A binder for this site has to fit a mixed surface, where methionines and a valine lie among histidines and charged side chains on a set of strands and their flanking loops. Each binder position therefore faces a choice between nonpolar contact and a polar partner. The target is the copper chaperone PCu(A)C from Vitreoscilla, and the binder is a 63-residue minibinder. Everything said here about structure and binding comes from computation rather than measurement.

The target sequence, possibly one domain of the protein: MLKKWMAAAVLVAISASAQAQVVADAAWSRMTAATAPTGVVFMQLHNTGKEADALVSATTPVAKKVELHNHIHDNGVMRMRQVAQIEVAAEGHVTLQPGGLHVMLMGLKQPLKLQQTFPLVLKYASGRSQTVTVTVNNGEGMVSTHQKNGAHSQNEHHNHH

The starting binder: SRSLLEALERAMAAVAELVAAAPDDDDDDDDEEFVFNPGKPTKRSLYYLYFFLYEYYYYLLQQ

The predicted pose of the binder on its target:
């Protein structure tokens, strides 16, 4: 009986090495005014694996608290809602961008300055962690290296002026 | 326009001052701060208001 269990454990270990991997990249923030109490992080989440995962929390030394948020349109008013997680389907991707999903930095310890970088530790529902380097820019965003073949098509402000 | 950007800058500065003056509502060891102040915004809501103004300000800068 014990010998059968040992064989099953080996097979499970081999299978576990092929699990899904959510990877964040293109992490950027905007510079802030000297007195700004909040900041934001936008990024791309890519799942190259065959199982879904989710971003569930984040931390950074530059802020007291970090929350995951989405914009909600309610009776013609934009409102923010904290979300418990950001799911990324197997072989899928999610974009955190202005006007949508984002990482909110609350209680900034110092203003964010142009070209500053800072770490952001991401934790996934799978139990994985990833530290990304966030680059502070003037609001222009960043191009994802995981979607380089299609990167030229996603920077469009559609207005009629 | 230039005047709208300047108004947003003033509004953001004003909201930042309100955040600094607002009582902390993020005590990790204080789990019962159900304060009903219908005419008085929470520090959390002021963070959100600042963020809305900040995002709109940067959207206008790109026009």
């Amino acid at each position: 009986m014990l010998k059968k269990w040992m064989a099953a454990a080996v097979l499970v270990a081999i299978s576990a090495s092929a699990q899904a991997q959510v990877v964040a990249d293109a992490a950027w923030s905007r510079m802030t005014a000297a007195t700004a109490p909040t900041g934001v992080v936008f990024m791309q989440l890519h799942n190259t694996g065959k199982e879904a995962d989710a971003l569930v929390s984040a931390t950074t030394p530059v802020a007291k608290k970090v929350e995951l948020h989405n914009h909600i349109h309610d009776n013609g008013v934009m409102r923010m809602r904290q979300v418990a997680q950001i799911e990324v389907a197997a072989e899928g991707h999610v974009t955190l961008q202005p006007g949508g999903l984002h990482v909110m930095l609350m209680g900034l310890k110092q203003p964010l300055k142009l070209q500053q970088t800072f770490p952001l530790v991401l934790k996934y529902a799978s139990g994985r962690s990833q530290t990304v380097t966030v680059t502070v820019n003037n609001g222009e965003g960043m191009v994802s290296t995981h979607q380089k073949n299609g990167a030229h098509s996603q920077n469009e402000h559609h207005n009629h002026h | 326009s230039r005047s709208l950007l300047e108004a947003l800058e003033r509004a953001m500065a004003a909201v930042a001052e309100l955040v600094a003056a607002a009582p902390d509502d993020d005590d990790d060891d204080d789990d019962e701060e159900f304060v009903f102040n219908p005419g008085k915004p929470t520090k959390r809501s002021l963070y959100y208001l600042y963020f809305f103004l900040y995002e709109y300000y940067y959207y206008l800068l790109q026009q």

The binder's second helix supplies most of the interface, while A16 and V19 of its first helix meet the target's T35 and P37. Each trial makes replacements in the reference, meaning the best design so far, and only a design that scores above the reference succeeds it.

## Trial 1

R44E, Y48F, E55L and Y59R together are predicted to be severely damaging. In the reference, binder R44 and E55 form salt bridges with the target's E67 and R30, Y48 hydrogen-bonds to E67, and Y59 has no steady partner. The variant cannot be placed reliably. An acid facing E67 may be repelled, but no replacement can be singled out.

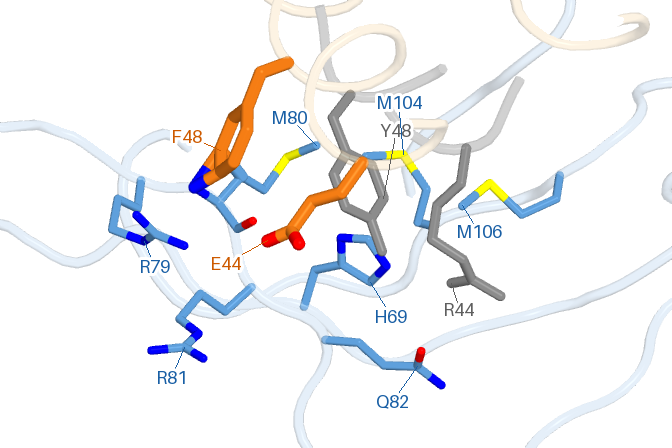
Y48F and R44E near target H69, M80, Q82 and M106, with old side chains gray, new ones orange and target residues blue. Here and below, any dashes link polar atoms that lie close in one sampled model; only those that persist from model to model count as bonds in the text.

## Trial 2

With F51G and E55L, predicted binding is weaker. Binder F51 rests against the target's V40, M80, H102 and M104, whereas glycine only grazes the surface. L55 trades the bridge to target R30 for contact with V40, F42 and H102, and the binder shifts. Emptying the space at position 51 is a plausible cost.

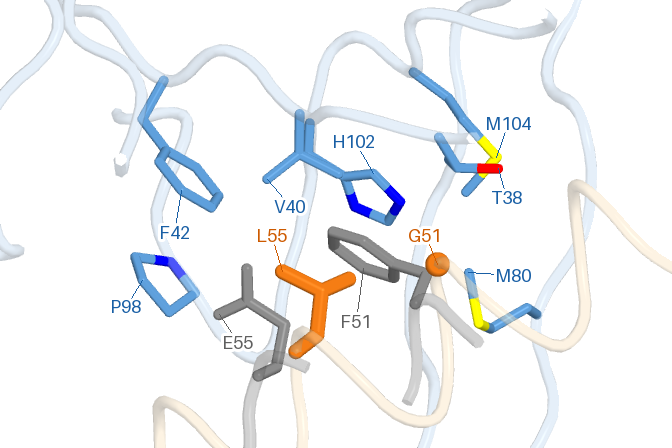
F51G and E55L with target V40, F42, M80, H102 and M104.

## Trial 3

The combination of Y48F, E55L, Y58F and Q62V scores far below the reference. It removes the binder's polar links from Y48 to target E67 and from E55 to target R30, and alters Y58, which also lies against R30. Binder Q62 has no regular contact. Without a dependable model of the complex, the cause stays open.

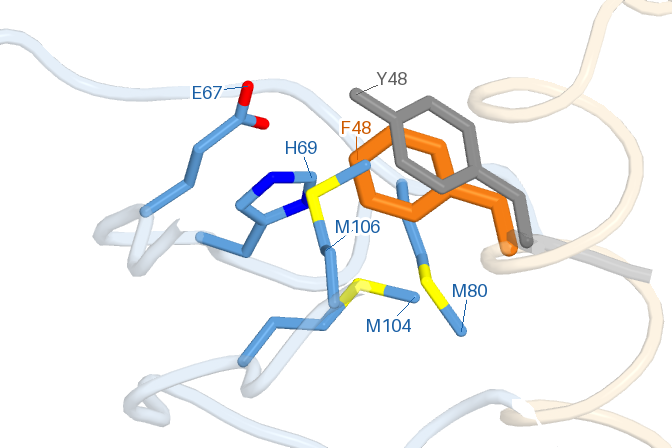
Y48F, laid onto the earlier design's pose, with target E67, H69, M80, M104 and M106.

## Trial 4

A16I is expected to reduce affinity. Binder A16 sits against T35 in a target loop, and with isoleucine the binder's position becomes uncertain. The larger, branched side chain may crowd that loop or disturb the binder's own helices.

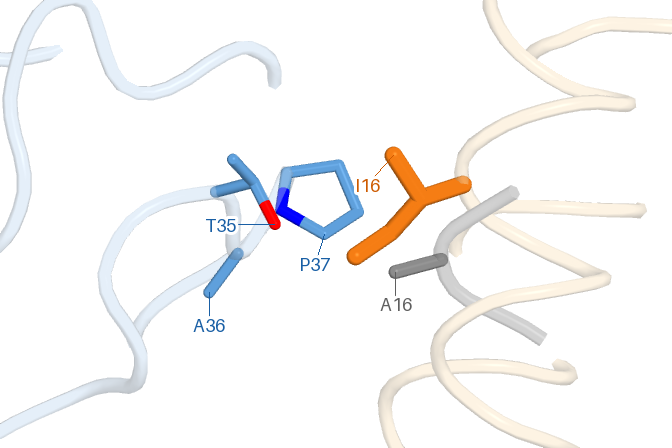
A16I beside target T35, A36 and P37.

## Trial 5

V19T, Y47M, Y50M and Y58F are predicted to be strongly deleterious as a set. Binder V19, Y47 and Y50 all converge on the target's P37, with Y47 also reaching T38, M106 and G107, while Y58 meets R30. No trustworthy arrangement emerges. Aromatic rings often stack well against proline, so flexible methionines may be poor substitutes, though they are not tested separately.

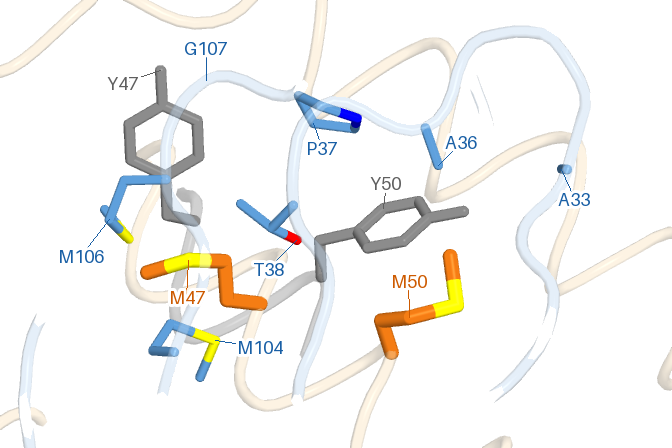
Y47M and Y50M with target A36, P37, T38, M106 and G107.

## Trial 6

F52M is predicted to be beneficial. The binder's phenylalanine touches target M78, while the methionine lies against M80, which binder Y48 and F51 also contact. A flexible, nonpolar chain presumably fits this cluster better than a rigid ring. The reference now carries M52.

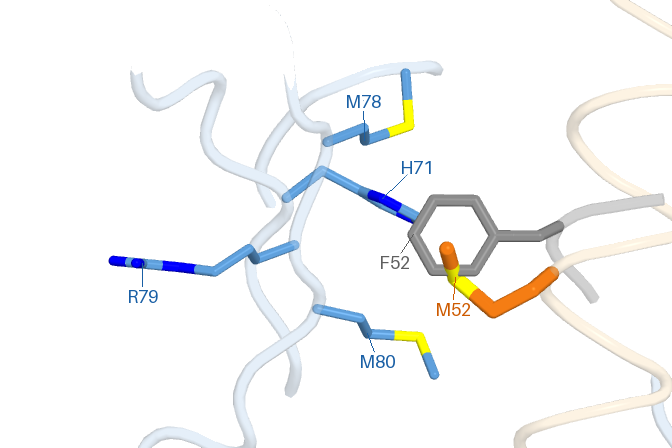
F52M with target H71, M78 and M80.

## Trial 7

The pair F51I and Y54W scores below the reference. Binder I51 keeps the target's V40, M80 and M104 but no longer reaches H102. W54 retains target R30 and spreads onto T32, G39 and V40. Wider contact does not ensure a better prediction, and either replacement could be responsible.

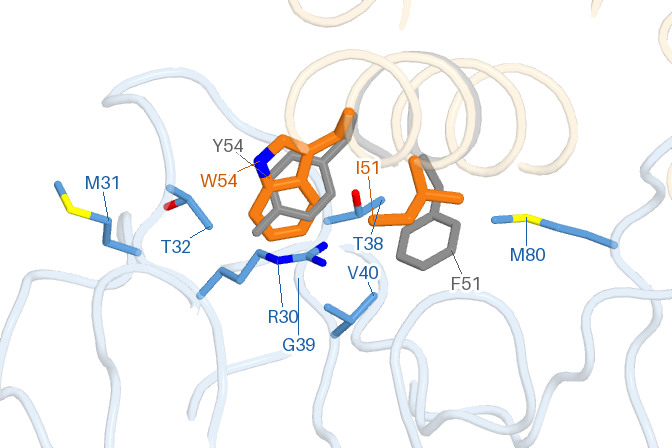
F51I and Y54W with target R30, T32, G39, V40 and M80.

## Trial 8

F51A with E55R is expected to reduce affinity. Binder A51 holds only target M80, which binder Y48 now loses. R55 lies against the target's H71 and M78, and the salt bridge to R30 is gone. Both the reduced bulk and the reversed charge could contribute.

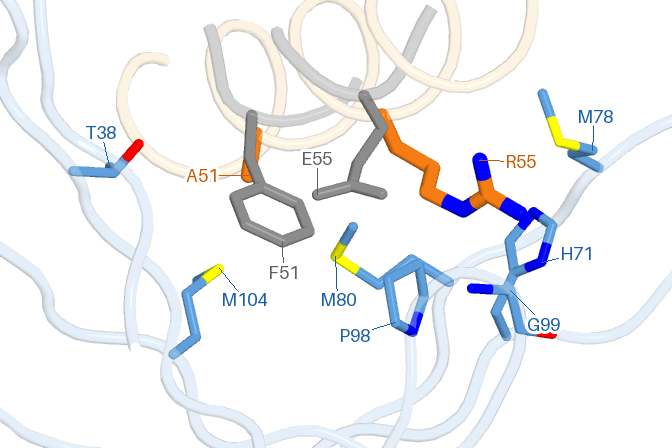
F51A and E55R with target H71, M78, M80 and M104.

## Trial 9

Predicted binding is much weaker with A16M, V19A, Y48F and F51Y. These change the first helix's contacts with target T35 and P37, remove Y48's hydrogen bonds to target E67 and H69, and add a hydroxyl at position 51, among mostly nonpolar neighbors. The complex cannot be modelled with confidence. Y48F recurs in large predicted losses, but always in company.

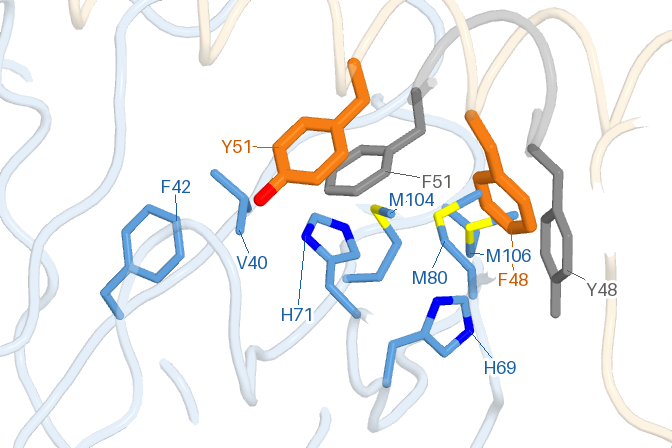
F51Y and Y48F with target V40, H69, M80, M104 and M106.

## Trial 10

D28E is predicted to be neutral. Neither acid at this binder loop position makes a lasting contact with the target, and the charge is unchanged. The reference keeps D28.

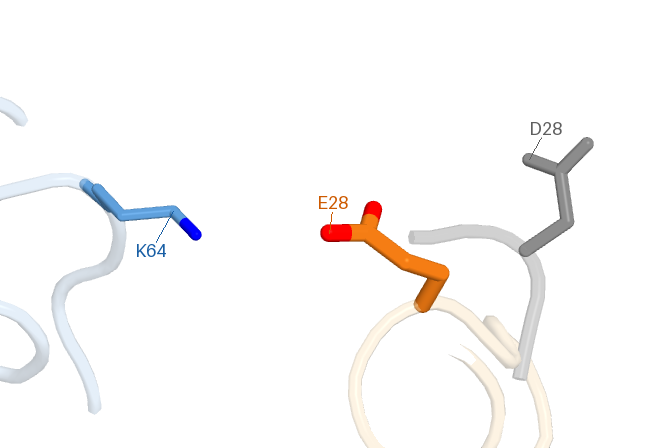
D28E near target K64, with the old binder laid onto the new pose.

## Trial 11

V19A, G39E, P41A and Y48I are predicted to be tolerated, scoring about level with the reference. Binder A19 lets go of target P37, and loop positions 39 and 41 stay uninvolved. I48 gives up the hydrogen bonds but still touches the target's H69, M80 and M106. Meanwhile binder E33 gains a salt bridge to target R79, and binder F34 a backbone hydrogen bond to M80. Tyrosine at 48 thus seems dispensable, although these gains may mask a cost. The reference stands.

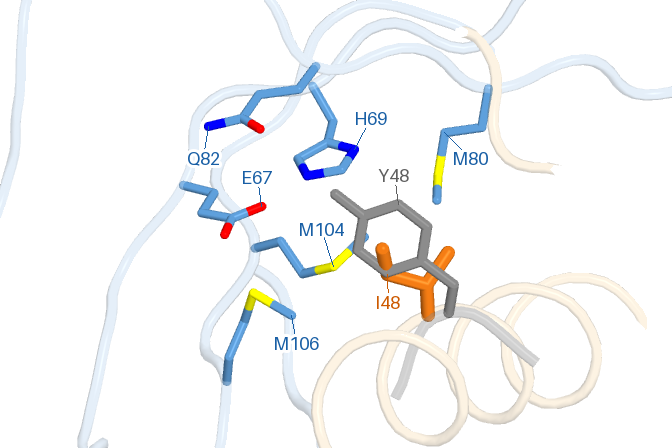
Y48I with target E67, H69, M80, M104 and M106.

## Trial 12

E32K, Y48L, F51H and Y56M together are expected to enhance affinity. Binder H51 preserves the ring's contacts with target V40, M80 and M104 and adds a hydrogen bond to H102. L48 lies on the target's M80 and M104, without tyrosine's hydrogen bonds. Previously unengaged, binder position 32 forms a backbone hydrogen bond with target Q82, and position 56 brushes M78.

Histidine offers both a flat ring and a polar nitrogen, which may suit this mixed patch, but the credit belongs to the group. All four enter the reference.

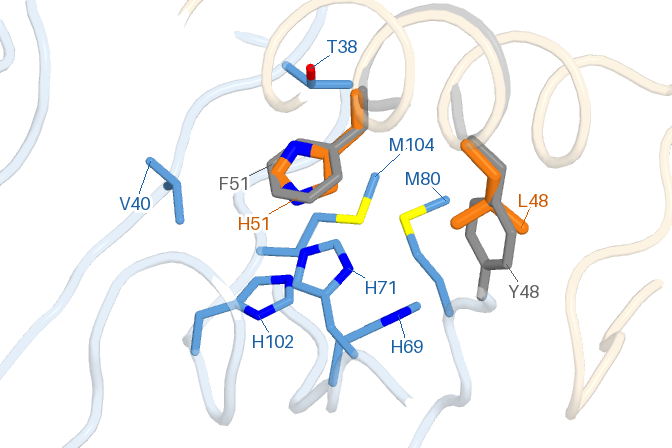
F51H and Y48L with target V40, M80, H102 and M104.

## Trial 13

D24E with Y58V leaves predicted binding about unchanged. Binder Y58 lies against target R30 and hydrogen-bonds to the backbone of G139, whereas valine only skims R30. The binder shifts, its loop residue E24 gains a salt bridge to target K64, and its L48 reaches M106. Gains and losses may cancel, and neither replacement is kept.

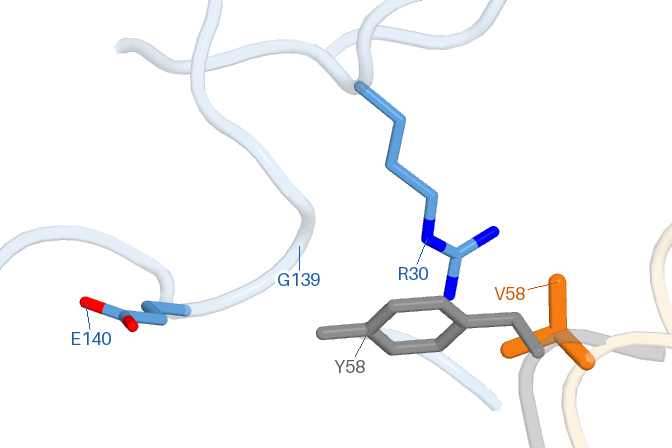
Y58V with target R30, G139 and E140.

## Trial 14

R44M and Y50I score far below the reference. Binder R44 bridges to target E67, hydrogen-bonds to Q82 and leans on M106, and methionine can imitate only the nonpolar part. Isoleucine removes Y50's ring from the target's A36 and P37. With no reliable placement for the variant, either loss could explain the result.

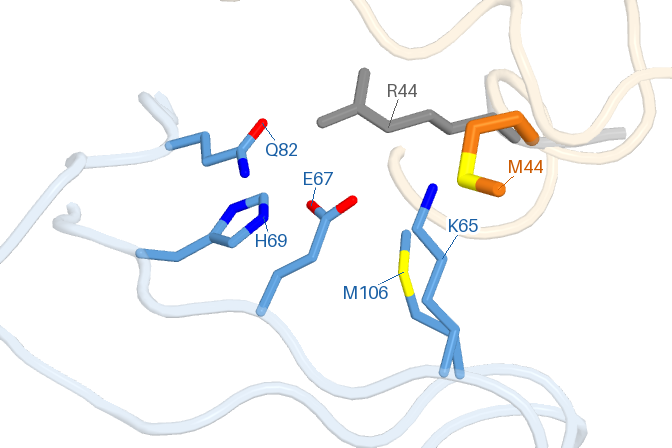
R44M with target K65, E67, Q82 and M106.

## Trial 15

D26N with Y54N is predicted to be advantageous. Binder loop position 26 has no steady contact in either form. Y54 lies against target R30 and hydrogen-bonds to the backbone of M31, while N54 scarcely meets R30. The contacts do not explain the improvement, and both replacements join the reference.

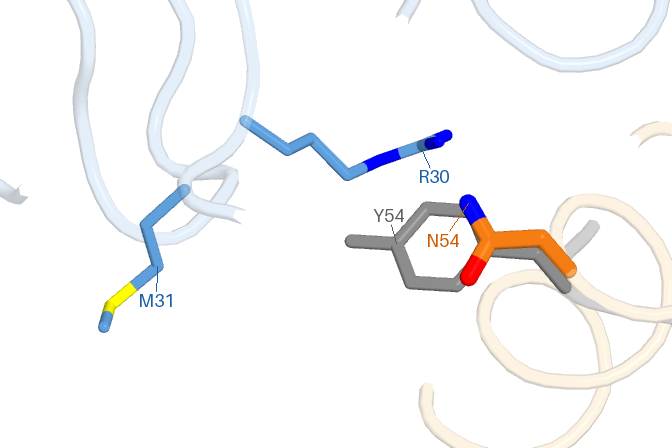
Y54N with target R30 and M31.

## Trial 16

K32E, F34Q, L48M and E55L are predicted to be neutral overall. Binder positions 32 and 34 have no steady contact before or after, so K32's earlier backbone bond has not persisted. M48 extends leucine's reach to target H69 and M106. L55 keeps target H71 and exchanges the R30 bridge for contact with M80, which binder M52 loses. Binder D24 gains a bridge to target K64. The R30 bridge appears replaceable in this setting, but the reference stays.

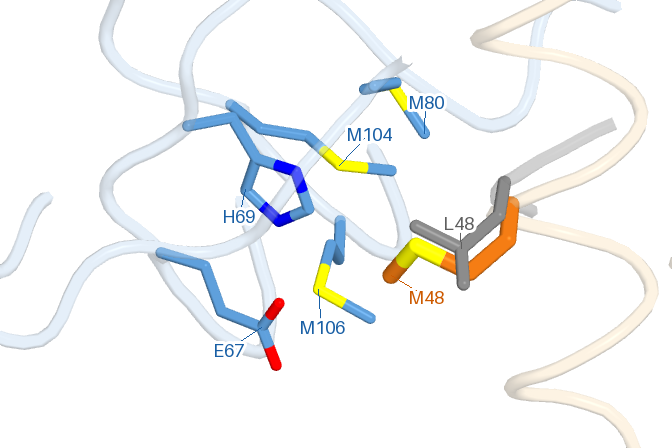
L48M with target H69, M80, M104 and M106.

## Trial 17

Y58V, now by itself, is predicted to be deleterious. The valine touches the target's R30, F42 and P98, but binder E55 loses its bridge to R30 and meets F42 and H102 instead. Binder R44 also loses target M106. Tyrosine may help keep these neighbors in place. The neutral result in trial 13 could reflect compensation by D24E, or the different reference, which still had Y54.

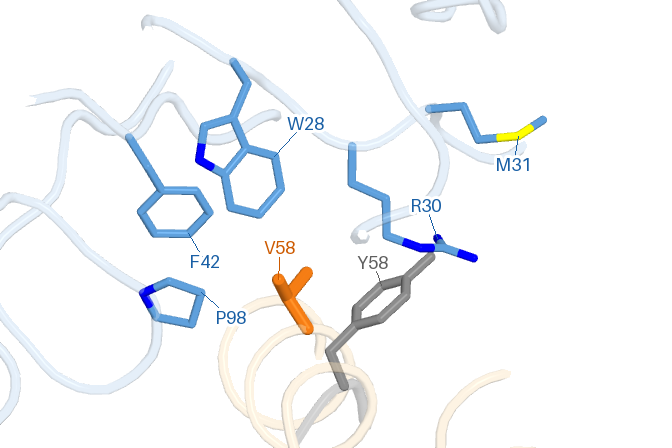
Y58V with target R30, F42 and P98.

## What the target wants

The best design overall comes from trial 15 and carries D26N, E32K, Y48L, F51H, F52M, Y54N and Y56M. It scores far above the start, with a confidently modelled interface.

Its sequence: SRSLLEALERAMAAVAELVAAAPDDNDDDDDKEFVFNPGKPTKRSLYLLYHMLNEMYYYLLQQ

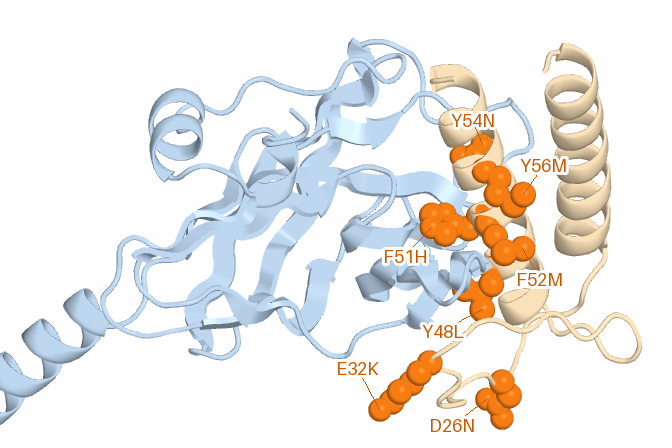
The final complex, with the target pale blue, the binder pale orange and side chains that differ from the start as orange spheres.

The predictions favor a helix that covers the target's M80 and M104 with nonpolar side chains and meets nearby polar groups with complementary partners. Methionine at binder position 52 is the only gain traced to a single replacement. Position 48 accepts leucine, isoleucine or methionine in the combinations tried. Position 51 does best with a ring that reaches target H102, histidine in the best design.

Around this center, the predictions favor keeping binder R44 opposite target E67, Y47 and Y50 against P37, and a small A16 beside T35. At target R30, they favor binder Y58, with E55 as a useful but replaceable partner, while position 54 needs no large ring.

They argue against isoleucine at binder position 16 and valine alone at 58. Less certainly, because the replacements come in groups, they also discourage shrinking position 51, using phenylalanine at 48, and removing the arginine at 44 or the rings at 47 and 50.